# Minibinder design against a Flavobacteriales polysaccharide deacetylase family protein

Target sequence: MRFFRVPKFLRWNYRNGIWQGRKSEVYLTFDDGPHPLVTPWVLDLLEKHRVHATFFCIGVNVDSNLELFQRISDAGHAVGNHTMFHERGWHTTTSHYIESVIQAKKHIHSSLFRPPYGSLTFRQFKKLKTLGFKVVFWSWISYDFDQNCPQEEILQQAKRIKGGDILVFHDSEKAKFNLEGVLEKIIVELKQKGLKFSTIA

Starting binder: MVKIKNVKVNYKEKYIDGELYYIIQLIINFEDGEYPFPEVVIDDEDLAKELYEELKELAEYIKEKGEFSEEVQEKVEEV

Co-folded model of the target and the binder:
Amino acid sequence: MRFFRVPKFLRWNYRNGIWQGRKSEVYLTFDDGPHPLVTPWVLDLLEKHRVHATFFCIGVNVDSNLELFQRISDAGHAVGNHTMFHERGWHTTTSHYIESVIQAKKHIHSSLFRPPYGSLTFRQFKKLKTLGFKVVFWSWISYDFDQNCPQEEILQQAKRIKGGDILVFHDSEKAKFNLEGVLEKIIVELKQKGLKFSTIA
Amino acid sequence: MVKIKNVKVNYKEKYIDGELYYIIQLIINFEDGEYPFPEVVIDDEDLAKELYEELKELAEYIKEKGEFSEEVQEKVEEV
């Protein structure tokens, strides 16, 4: 069973984090990039539809794709930190986790942070807040990375997206097939609902 | 359409690194399997008790419906 929309009671975890935004807006986000083929495809699609998004990038991928990373910002999108190596916080010591975030910050000049897998400890969360990070979660996730999730299910569940939702997609190799099949249709549907696409500030 | 066997809400206290936390979990027992939602971990007792009571009410609603329909899914999302 998949819950694309995060139940409100689960958002009590890390309540001082960002789970949703303004009701007239929707917040398209992409995790795990930049990817040399998928990210350019996403950027071209966003430009075609004149919408902006927020990209939570992995530090090693930024190091390997600096020009592409700069293109994200130059196109008017926001960027955020997704650790250096995509560490799961519950499997990483606090000191190593924070060191990874700081290492990624050297190229990712942003106060926005999203934990990989949504996974961090309360101690890690508090330290990030003390360092000036805004910790961003989500209210709707596409499951685009799940090869066993039918694209029709993703599209049907996208009909339940509402104003204020922060949407998670992945500009990654695993998500490429599903992303290519669903992303444009979802953007068009949300525009037809009159929702404004905004970056997370 | 999957039939609901039972619904329960667990509440427990746990020390993590010497600090007291309150852990609350909604669990739906279907006739063909169990679905435990992710745990909610709260460090404030009053907030934890408030959530526990809301989830107990949700659990009774789900039990009364008996099936996990779109209506039940919407209710779960809004709580």
């Amino acid at each position: 069973m998949r819950f694309f929309r995060v139940p409100k009671f689960l958002r009590w975890n890390y309540r001082n984090g960002i789970w949703q935004g303004r009701k007239s807006e929707v917040y398209l986000t992409f995790d795990d990039g930049p990817h040399p083929l998928v990210t350019p495809w996403v950027l071209d699609l966003l430009e075609k539809h004149r919408v902006h998004a927020t990209f939570f990038c992995i530090g090693v991928n930024v190091d390997s794709n600096l020009e592409l990373f700069q293109r994200i910002s130059d196109a008017g999108h926001a960027v955020g930190n997704h650790t250096m190596f995509h560490e799961r916080g519950w499997h990483t010591t606090t000191s190593h986790y924070i060191e990874s975030v700081i290492q990624a910050k050297k190229h990712i000049h942003s106060s926005l942070f999203r934990p990989p897998y949504g996974s961090l400890t309360f101690r890690q969360f508090k330290k990030l807040k003390t360092l000036g990070f805004k910790v961003v979660f989500w209210s709707w996730i596409s499951y685009d990375f799940d090869q066993n999730c039918p694209q029709e299910e993703i599209l049907q569940q996208a009909k339940r997206i509402k104003g204020g939702d922060i949407l998670v997609f992945h500009d990654s190799e695993k998500a490429k097939f599903n992303l290519e099949g669903v992303l444009e249709k979802i953007i068009v549907e949300l525009k037809q609902k009159g929702l404004k696409f905004s970056t997370i500030a | 359409m999957v039939k609901i066997k039972n619904v329960k809400v667990n509440y427990k206290e746990k020390y993590i690194d010497g600090e007291l936390y309150y852990i609350i979990q909604l669990i739906i027992n279907f006739e063909d399997g169990e679905y435990p939602f992710p745990e909610v971990v709260i460090d404030d007792e009053d907030l934890a008790k408030e959530l526990y009571e809301e989830l107990k009410e949700l659990a009774e609603y789900i039990k009364e419906k008996g099936e996990f329909s779109e209506e039940v899914q919407e209710k779960v999302e809004e709580v």

All structures and binding outcomes here come from computational prediction, not from measurement.

## 1. Tyr35→Phe

The Tyr35→Phe variant's affinity is estimated to be close to that of the reference, the best design so far, which here is the starting binder. On the binder's third strand, either ring lies against target Met1 and Phe3, suggesting that the hydroxyl adds little. Binder Val41 loses contact with target Phe122 at no evident cost. The reference stays.

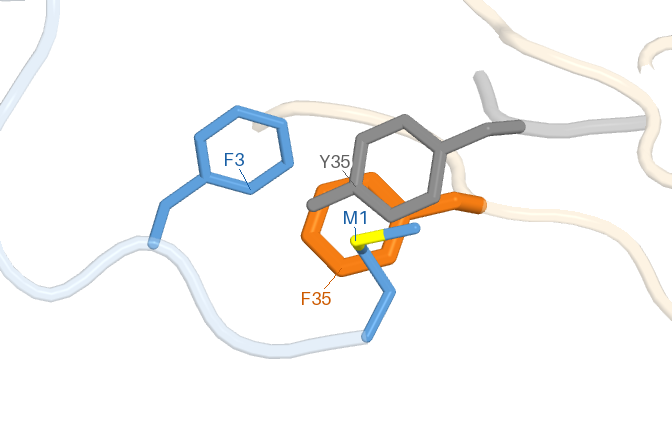
Tyr35→Phe beside target Met1 and Phe3, with the old side chain gray, the new one orange and target residues blue. In every panel, a dashed line is a polar contact in that particular model; the text counts only contacts that most of the models share.

## 2. Glu39→Ala

This variant is predicted to bind about as strongly as the reference and is not kept. The loop residue hydrogen-bonds to target Asn13 through its backbone, which alanine does too, so the acidic side chain seems dispensable. Binder Val40 gains contact with Asn13, while Val41 again leaves target Phe122.

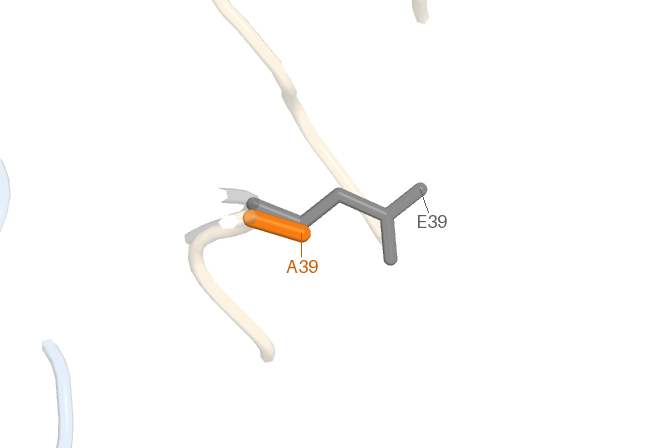
Glu39→Ala, with no target residue near enough to draw.

## 3. Glu70→Ile

With Glu70→Ile, modelled binding appears greatly diminished, and the substitution is dropped. Glu70, in the binder's second helix, forms a salt bridge with target Arg160 that isoleucine cannot make. That may contribute, but the variant has no reliable placement on the target from which to confirm it.

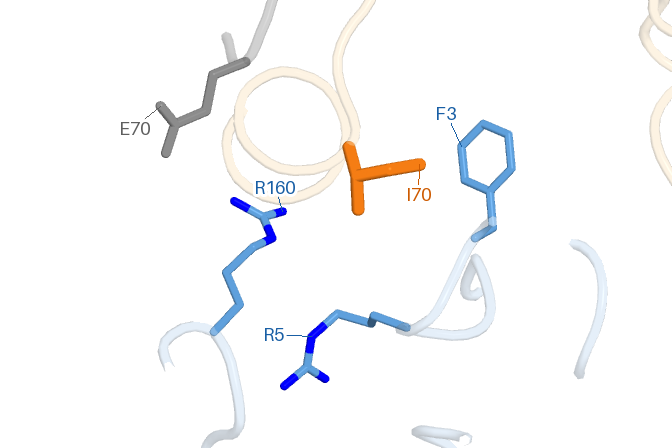
Glu70→Ile laid onto the earlier design's pose, with target Phe3, Arg5 and Arg160.

## 4. Leu47→Phe/Glu70→Asp/Glu74→Arg

Computed against the reference, this combination is negative for binding and is set aside. Phe47, in the first helix, keeps leucine's contact with target Trp12, though binder Leu51 loses its own. In the second helix, the shorter Asp70 no longer reaches target Arg160 steadily, and Arg74 replaces a salt bridge with a nearby like charge. Poorer charge pairing is a plausible cause, but no substitution is isolated.

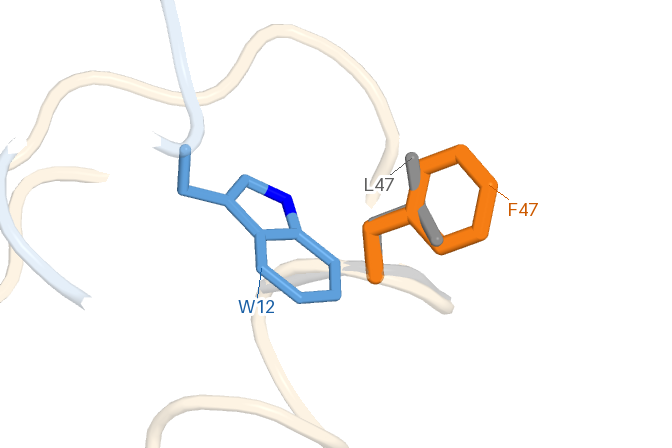
Leu47→Phe beside target Trp12, with the old binder laid onto the new pose.

## 5. Pro38→Leu

In the Pro38→Leu variant, the binder's predicted hold on the target is much weaker, so proline stays. Pro38 rests against target Leu10, and with leucine no dependable complex emerges. Since both are nonpolar, proline's compact shape or its stiffening of the loop may be what matters.

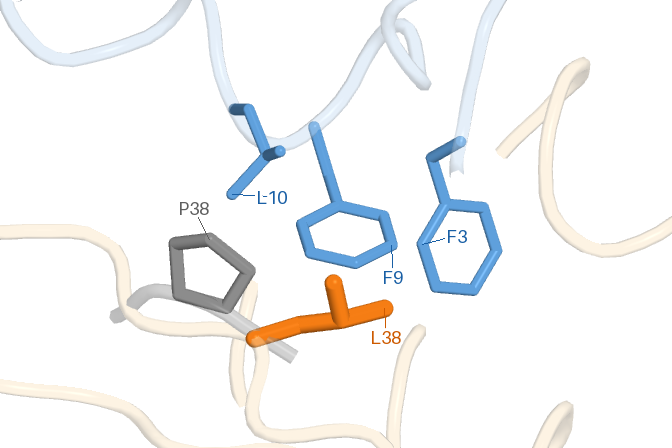
Pro38→Leu with target Phe3, Phe9 and Leu10.

## 6. Glu77→Tyr

The estimated affinity of Glu77→Tyr is lower than that of the reference, which stands. Tyrosine, in the second helix, keeps the backbone hydrogen bond to target Lys8 and the packing against Arg5, and adds Pro7. It gives up salt bridges to target Arg5 and Arg160, while binder Phe30 and Phe68 lose contact with target Met1 and Phe3, respectively. The ring seems a poor trade for an acid between arginines.

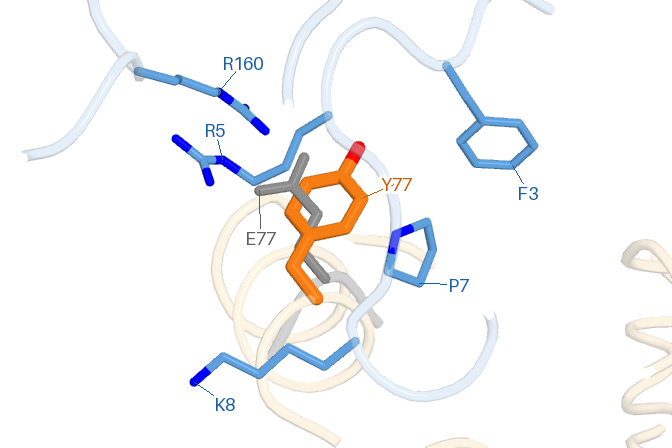
Tyr77 replacing glutamate among target Phe3, Arg5, Pro7, Lys8 and Arg160.

## 7. Leu26→Gln

The Leu26→Gln variant is expected to bind far less strongly than the reference and is discarded. From the second strand, leucine presses against target Phe9, whereas glutamine only grazes it. A polar amide probably suits this hydrophobic spot poorly, and a new contact between binder Val79 and Phe9 does not compensate.

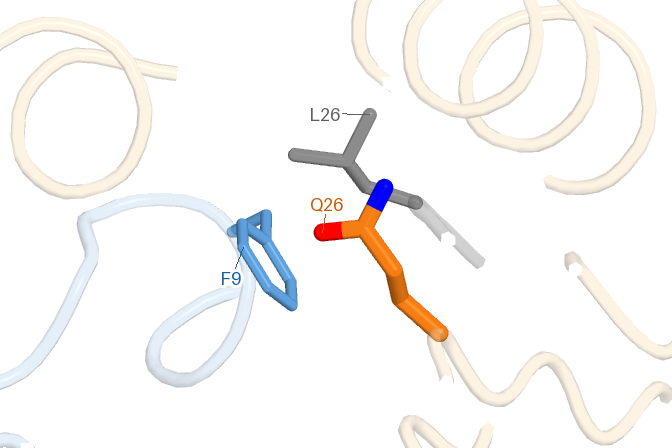
Leu26→Gln next to target Phe9.

## 8. Tyr21→Phe/Leu26→Glu/Val41→Ile

With these substitutions, predicted binding appears diminished, and none is kept. On the second strand, Phe21 largely loses tyrosine's contact with target Phe122, and Glu26 makes no lasting target contact. On the fourth, Ile41 keeps the backbone bond to target Asn13 but trades Phe122 for Trp90. The result fits a preference for leucine at 26, though the contacts do not explain why the drop is smaller than with glutamine alone.

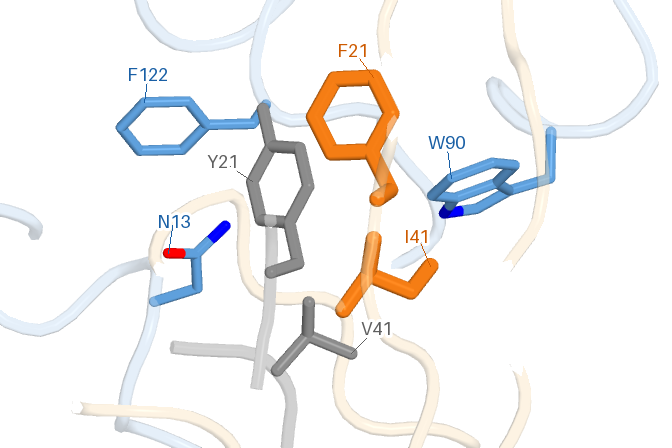
Val41→Ile and Tyr21→Phe with target Asn13, Trp90 and Phe122.

## 9. Val79→Phe

The computed outcome for Val79→Phe is about flat for binding, leaving the reference unchanged. Either side chain at the binder's C-terminus only brushes target Lys8 and Phe9, so the larger ring apparently finds little to grip.

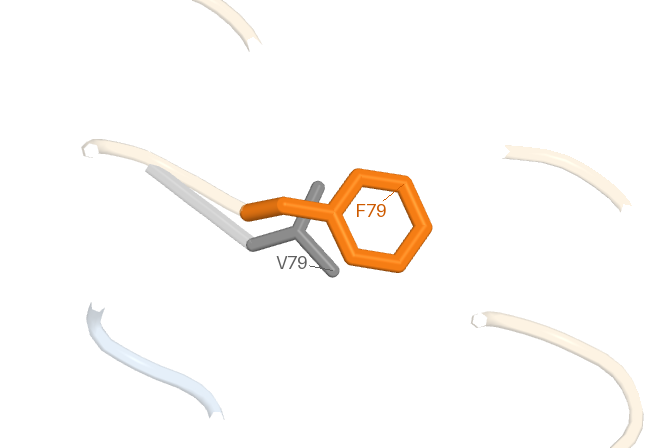
Val79→Phe, with no target residue within drawing range.

## 10. Leu26→Tyr/Leu47→Phe/Leu55→Val

This variant's modelled hold on the target is far weaker, and it is not adopted. In the reference, Leu26 and first-helix Leu55 meet target Phe9, while Leu47 meets Trp12. Resizing them together may spoil the hydrophobic fit or the binder's own packing, but the variant's position is too uncertain to tell.

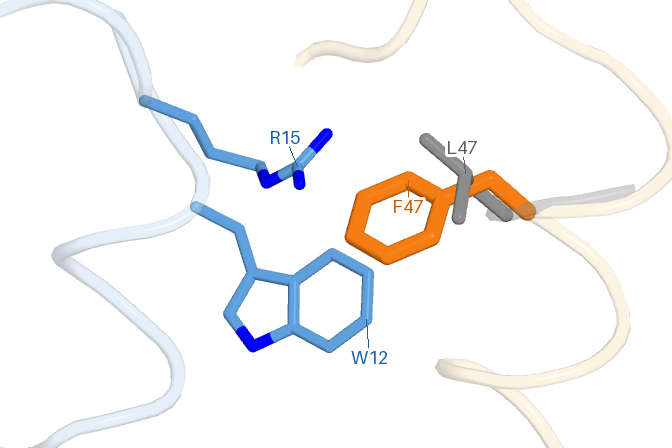
Leu47→Phe laid onto the earlier design's pose, near target Trp12 and Arg15.

## 11. Phe37→Leu/Val41→Tyr/Glu77→Tyr

Affinity for this combination is estimated to be far below that of the reference, which is retained. The substitutions remove a loop ring that touches target Phe3, Pro7 and Phe9, enlarge the residue beside target Asn13 and Phe122, and neutralize the acid at 77. Tyr77 is already unfavorable alone, but with no credible binding arrangement, the further loss cannot be apportioned.

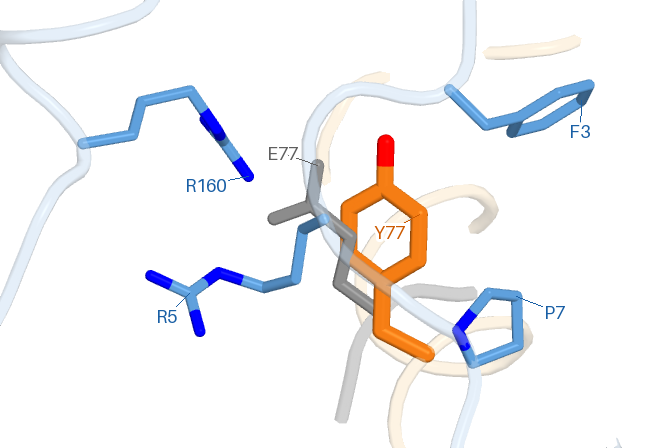
Glu77→Tyr with target Phe3, Arg5, Pro7 and Arg160.

## 12. Val40→Ala/Val41→Pro/Glu50→Lys

The variant is predicted to bind much less strongly than the reference and goes no further. On the fourth strand, Ala40 scarcely reaches target Phe9 and Leu10, which valine covers. Pro41 keeps a backbone bond to target Asn13 and shifts from Phe122 to Trp90, while first-helix Lys50 loses a marginal contact with Trp12. Thinner packing and proline's strain on a strand are both plausible causes.

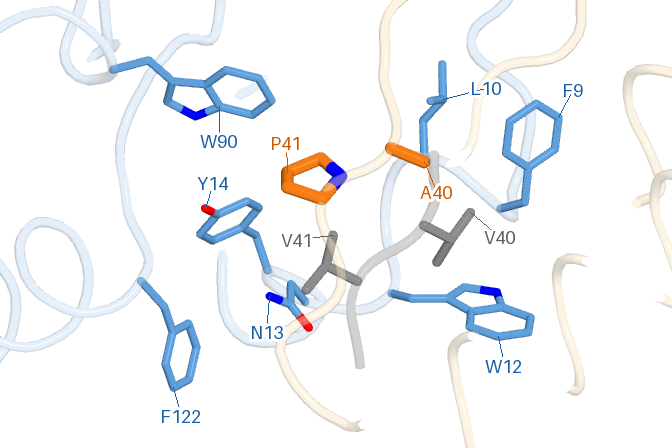
Val41→Pro and Val40→Ala among target Phe9, Leu10, Trp12, Asn13, Tyr14, Trp90 and Phe122.

## 13. Glu39→Ser/Ile42→Leu/Val76→Ile

With this set, modelled binding appears enhanced, and the variant becomes the reference. Ser39 preserves the backbone bond to target Asn13, which binder Val40 now also touches. Leu42, on the fourth strand, settles against target Trp12, which isoleucine only skims. Ile76, in the second helix, keeps target Pro7 and extends to Phe3. Fuller hydrophobic packing is the likely gain, though no single substitution can be credited.

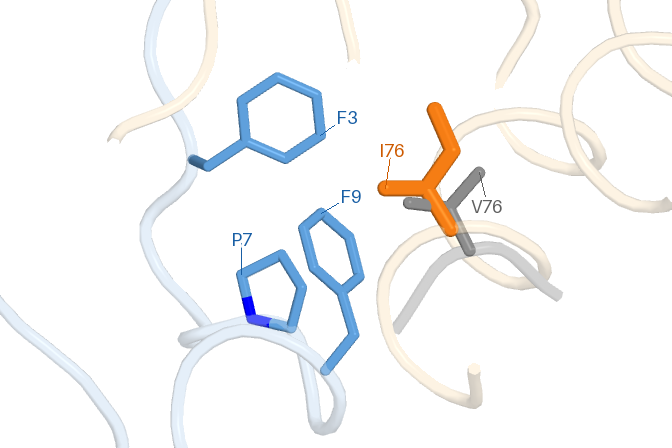
Val76→Ile with target Phe3, Pro7 and Phe9.

## 14. Leu55→Ile/Leu58→Pro/Glu74→Pro

Against the new reference, the computed outcome is strongly negative for binding, and the set is dropped. Before substitution, Leu55 contacts target Phe9, Leu58 has no consistent target partner, and Glu74 only just reaches target Arg160. The variant cannot be placed with confidence. A proline in each helix may disrupt the fold, since proline lacks the amide hydrogen that helices rely on.

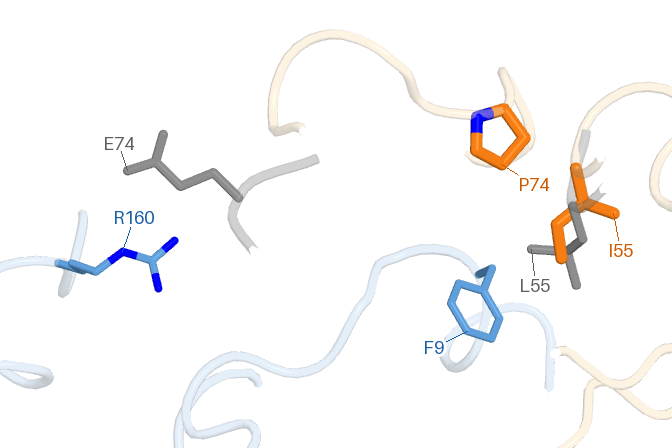
Leu55→Ile and Glu74→Pro laid onto the earlier design's pose, with target Phe9 and Arg160.

## 15. Val41→Tyr

In the Val41→Tyr variant, the binder's predicted hold is stronger, making it the reference. Valine at this stage offers only its backbone bond to target Asn13. Tyrosine keeps that and packs against target Trp90 and Phe122, probably because its broad ring can span them. Binder Ile16 also gains contact with Trp90, and binder Asp17 and Glu19 engage target Arg123 by a backbone hydrogen bond and a salt bridge, respectively. The same substitution is present in variant 11, where its companions may mask the benefit.

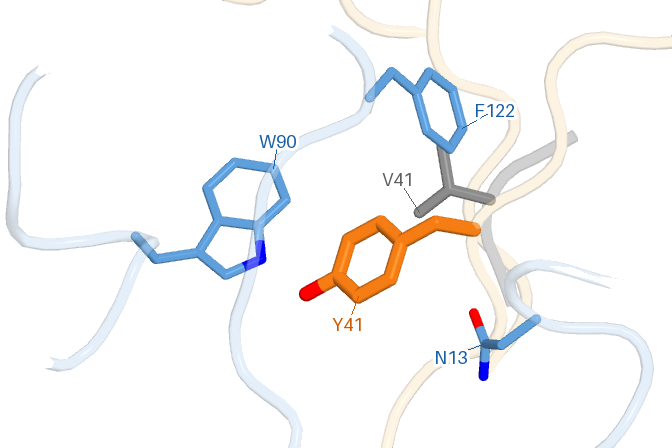
Val41→Tyr with target Asn13, Trp90 and Phe122.

## 16. Tyr41→Leu

The Tyr41→Leu variant's affinity is estimated to be lower than that of the reference, so tyrosine remains. Leucine retains target Asn13 and Trp90 but misses Phe122. Binder Tyr21 loses its packing on Trp90 and its hydrogen bond to the Phe122 backbone, and binder Asp43 replaces Glu19 as the partner of target Lys126. The aromatic ring appears to support this whole patch.

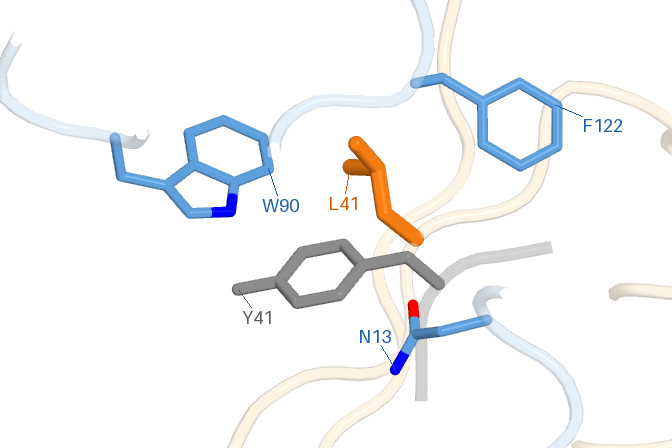
Tyr41→Leu beside target Asn13, Trp90 and Phe122.

## 17. Leu26→Met/Tyr35→Lys/Leu47→Ile

This variant is expected to bind far less strongly than the reference, which stands. Yet Met26 still meets target Phe9, Ile47 still meets Trp12, and Lys35 keeps Met1 and Phe3 while adding a hydrogen bond to the Met1 backbone. Binder Ile76 loses target Phe3 and Glu19 loses target Lys126, but Glu77 gains a salt bridge to target Arg5. These contacts do not explain so large a drop.

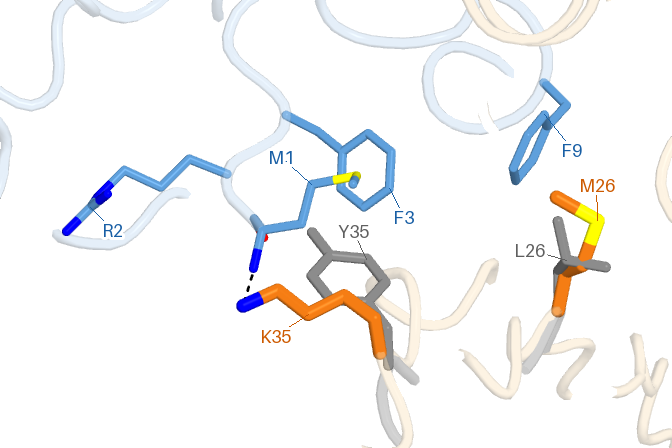
Tyr35→Lys and Leu26→Met with target Met1, Arg2, Phe3 and Phe9.

## The best design and what the target favors

The best design is variant 15, which carries Glu39→Ser/Val41→Tyr/Ile42→Leu/Val76→Ile. It is predicted to bind better than the starting binder, with a confidently modelled interface.

Final binder: MVKIKNVKVNYKEKYIDGELYYIIQLIINFEDGEYPFPSVYLDDEDLAKELYEELKELAEYIKEKGEFSEEVQEKIEEV

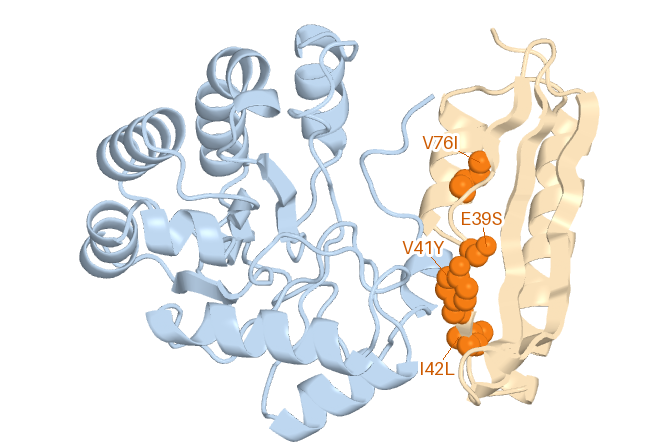
The final complex, with the target pale blue, the binder pale orange and side chains that differ from the start as orange spheres.

The predictions favor close nonpolar packing along the target's N-terminal stretch. Binder Phe30, Tyr35, Phe37, Phe68 and Ile76 cover the patch of target Met1, Phe3 and Pro7, and phenylalanine serves about as well at 35. Binder Leu26, Phe37, Pro38, Val40 and Leu55 cover target Phe9 and Leu10, while binder Leu42, Leu47 and Leu51 meet target Trp12. Single substitutions support Leu26 and Pro38; the rest of this packing is inferred from contacts and combined changes.

Binder positions 39 and 41 hold target Asn13 through their backbones. A small side chain suffices at 39, whereas 41 favors tyrosine over valine or leucine, joining binder Tyr21 against target Trp90 and Phe122. Acids suit the basic surroundings: binder Glu70 and Glu77 near target Arg160 and Arg5 and, on less direct evidence, binder Glu74 at Arg160 and Glu19 at target Arg123 and Lys126.

The predictions disfavor a polar residue at binder position 26, leucine at 38, and uncharged bulk at 70 or 77. Combined variants also suggest avoiding a positive charge facing target Arg160, a smaller side chain at binder position 40, and prolines within the binder's helices or fourth strand.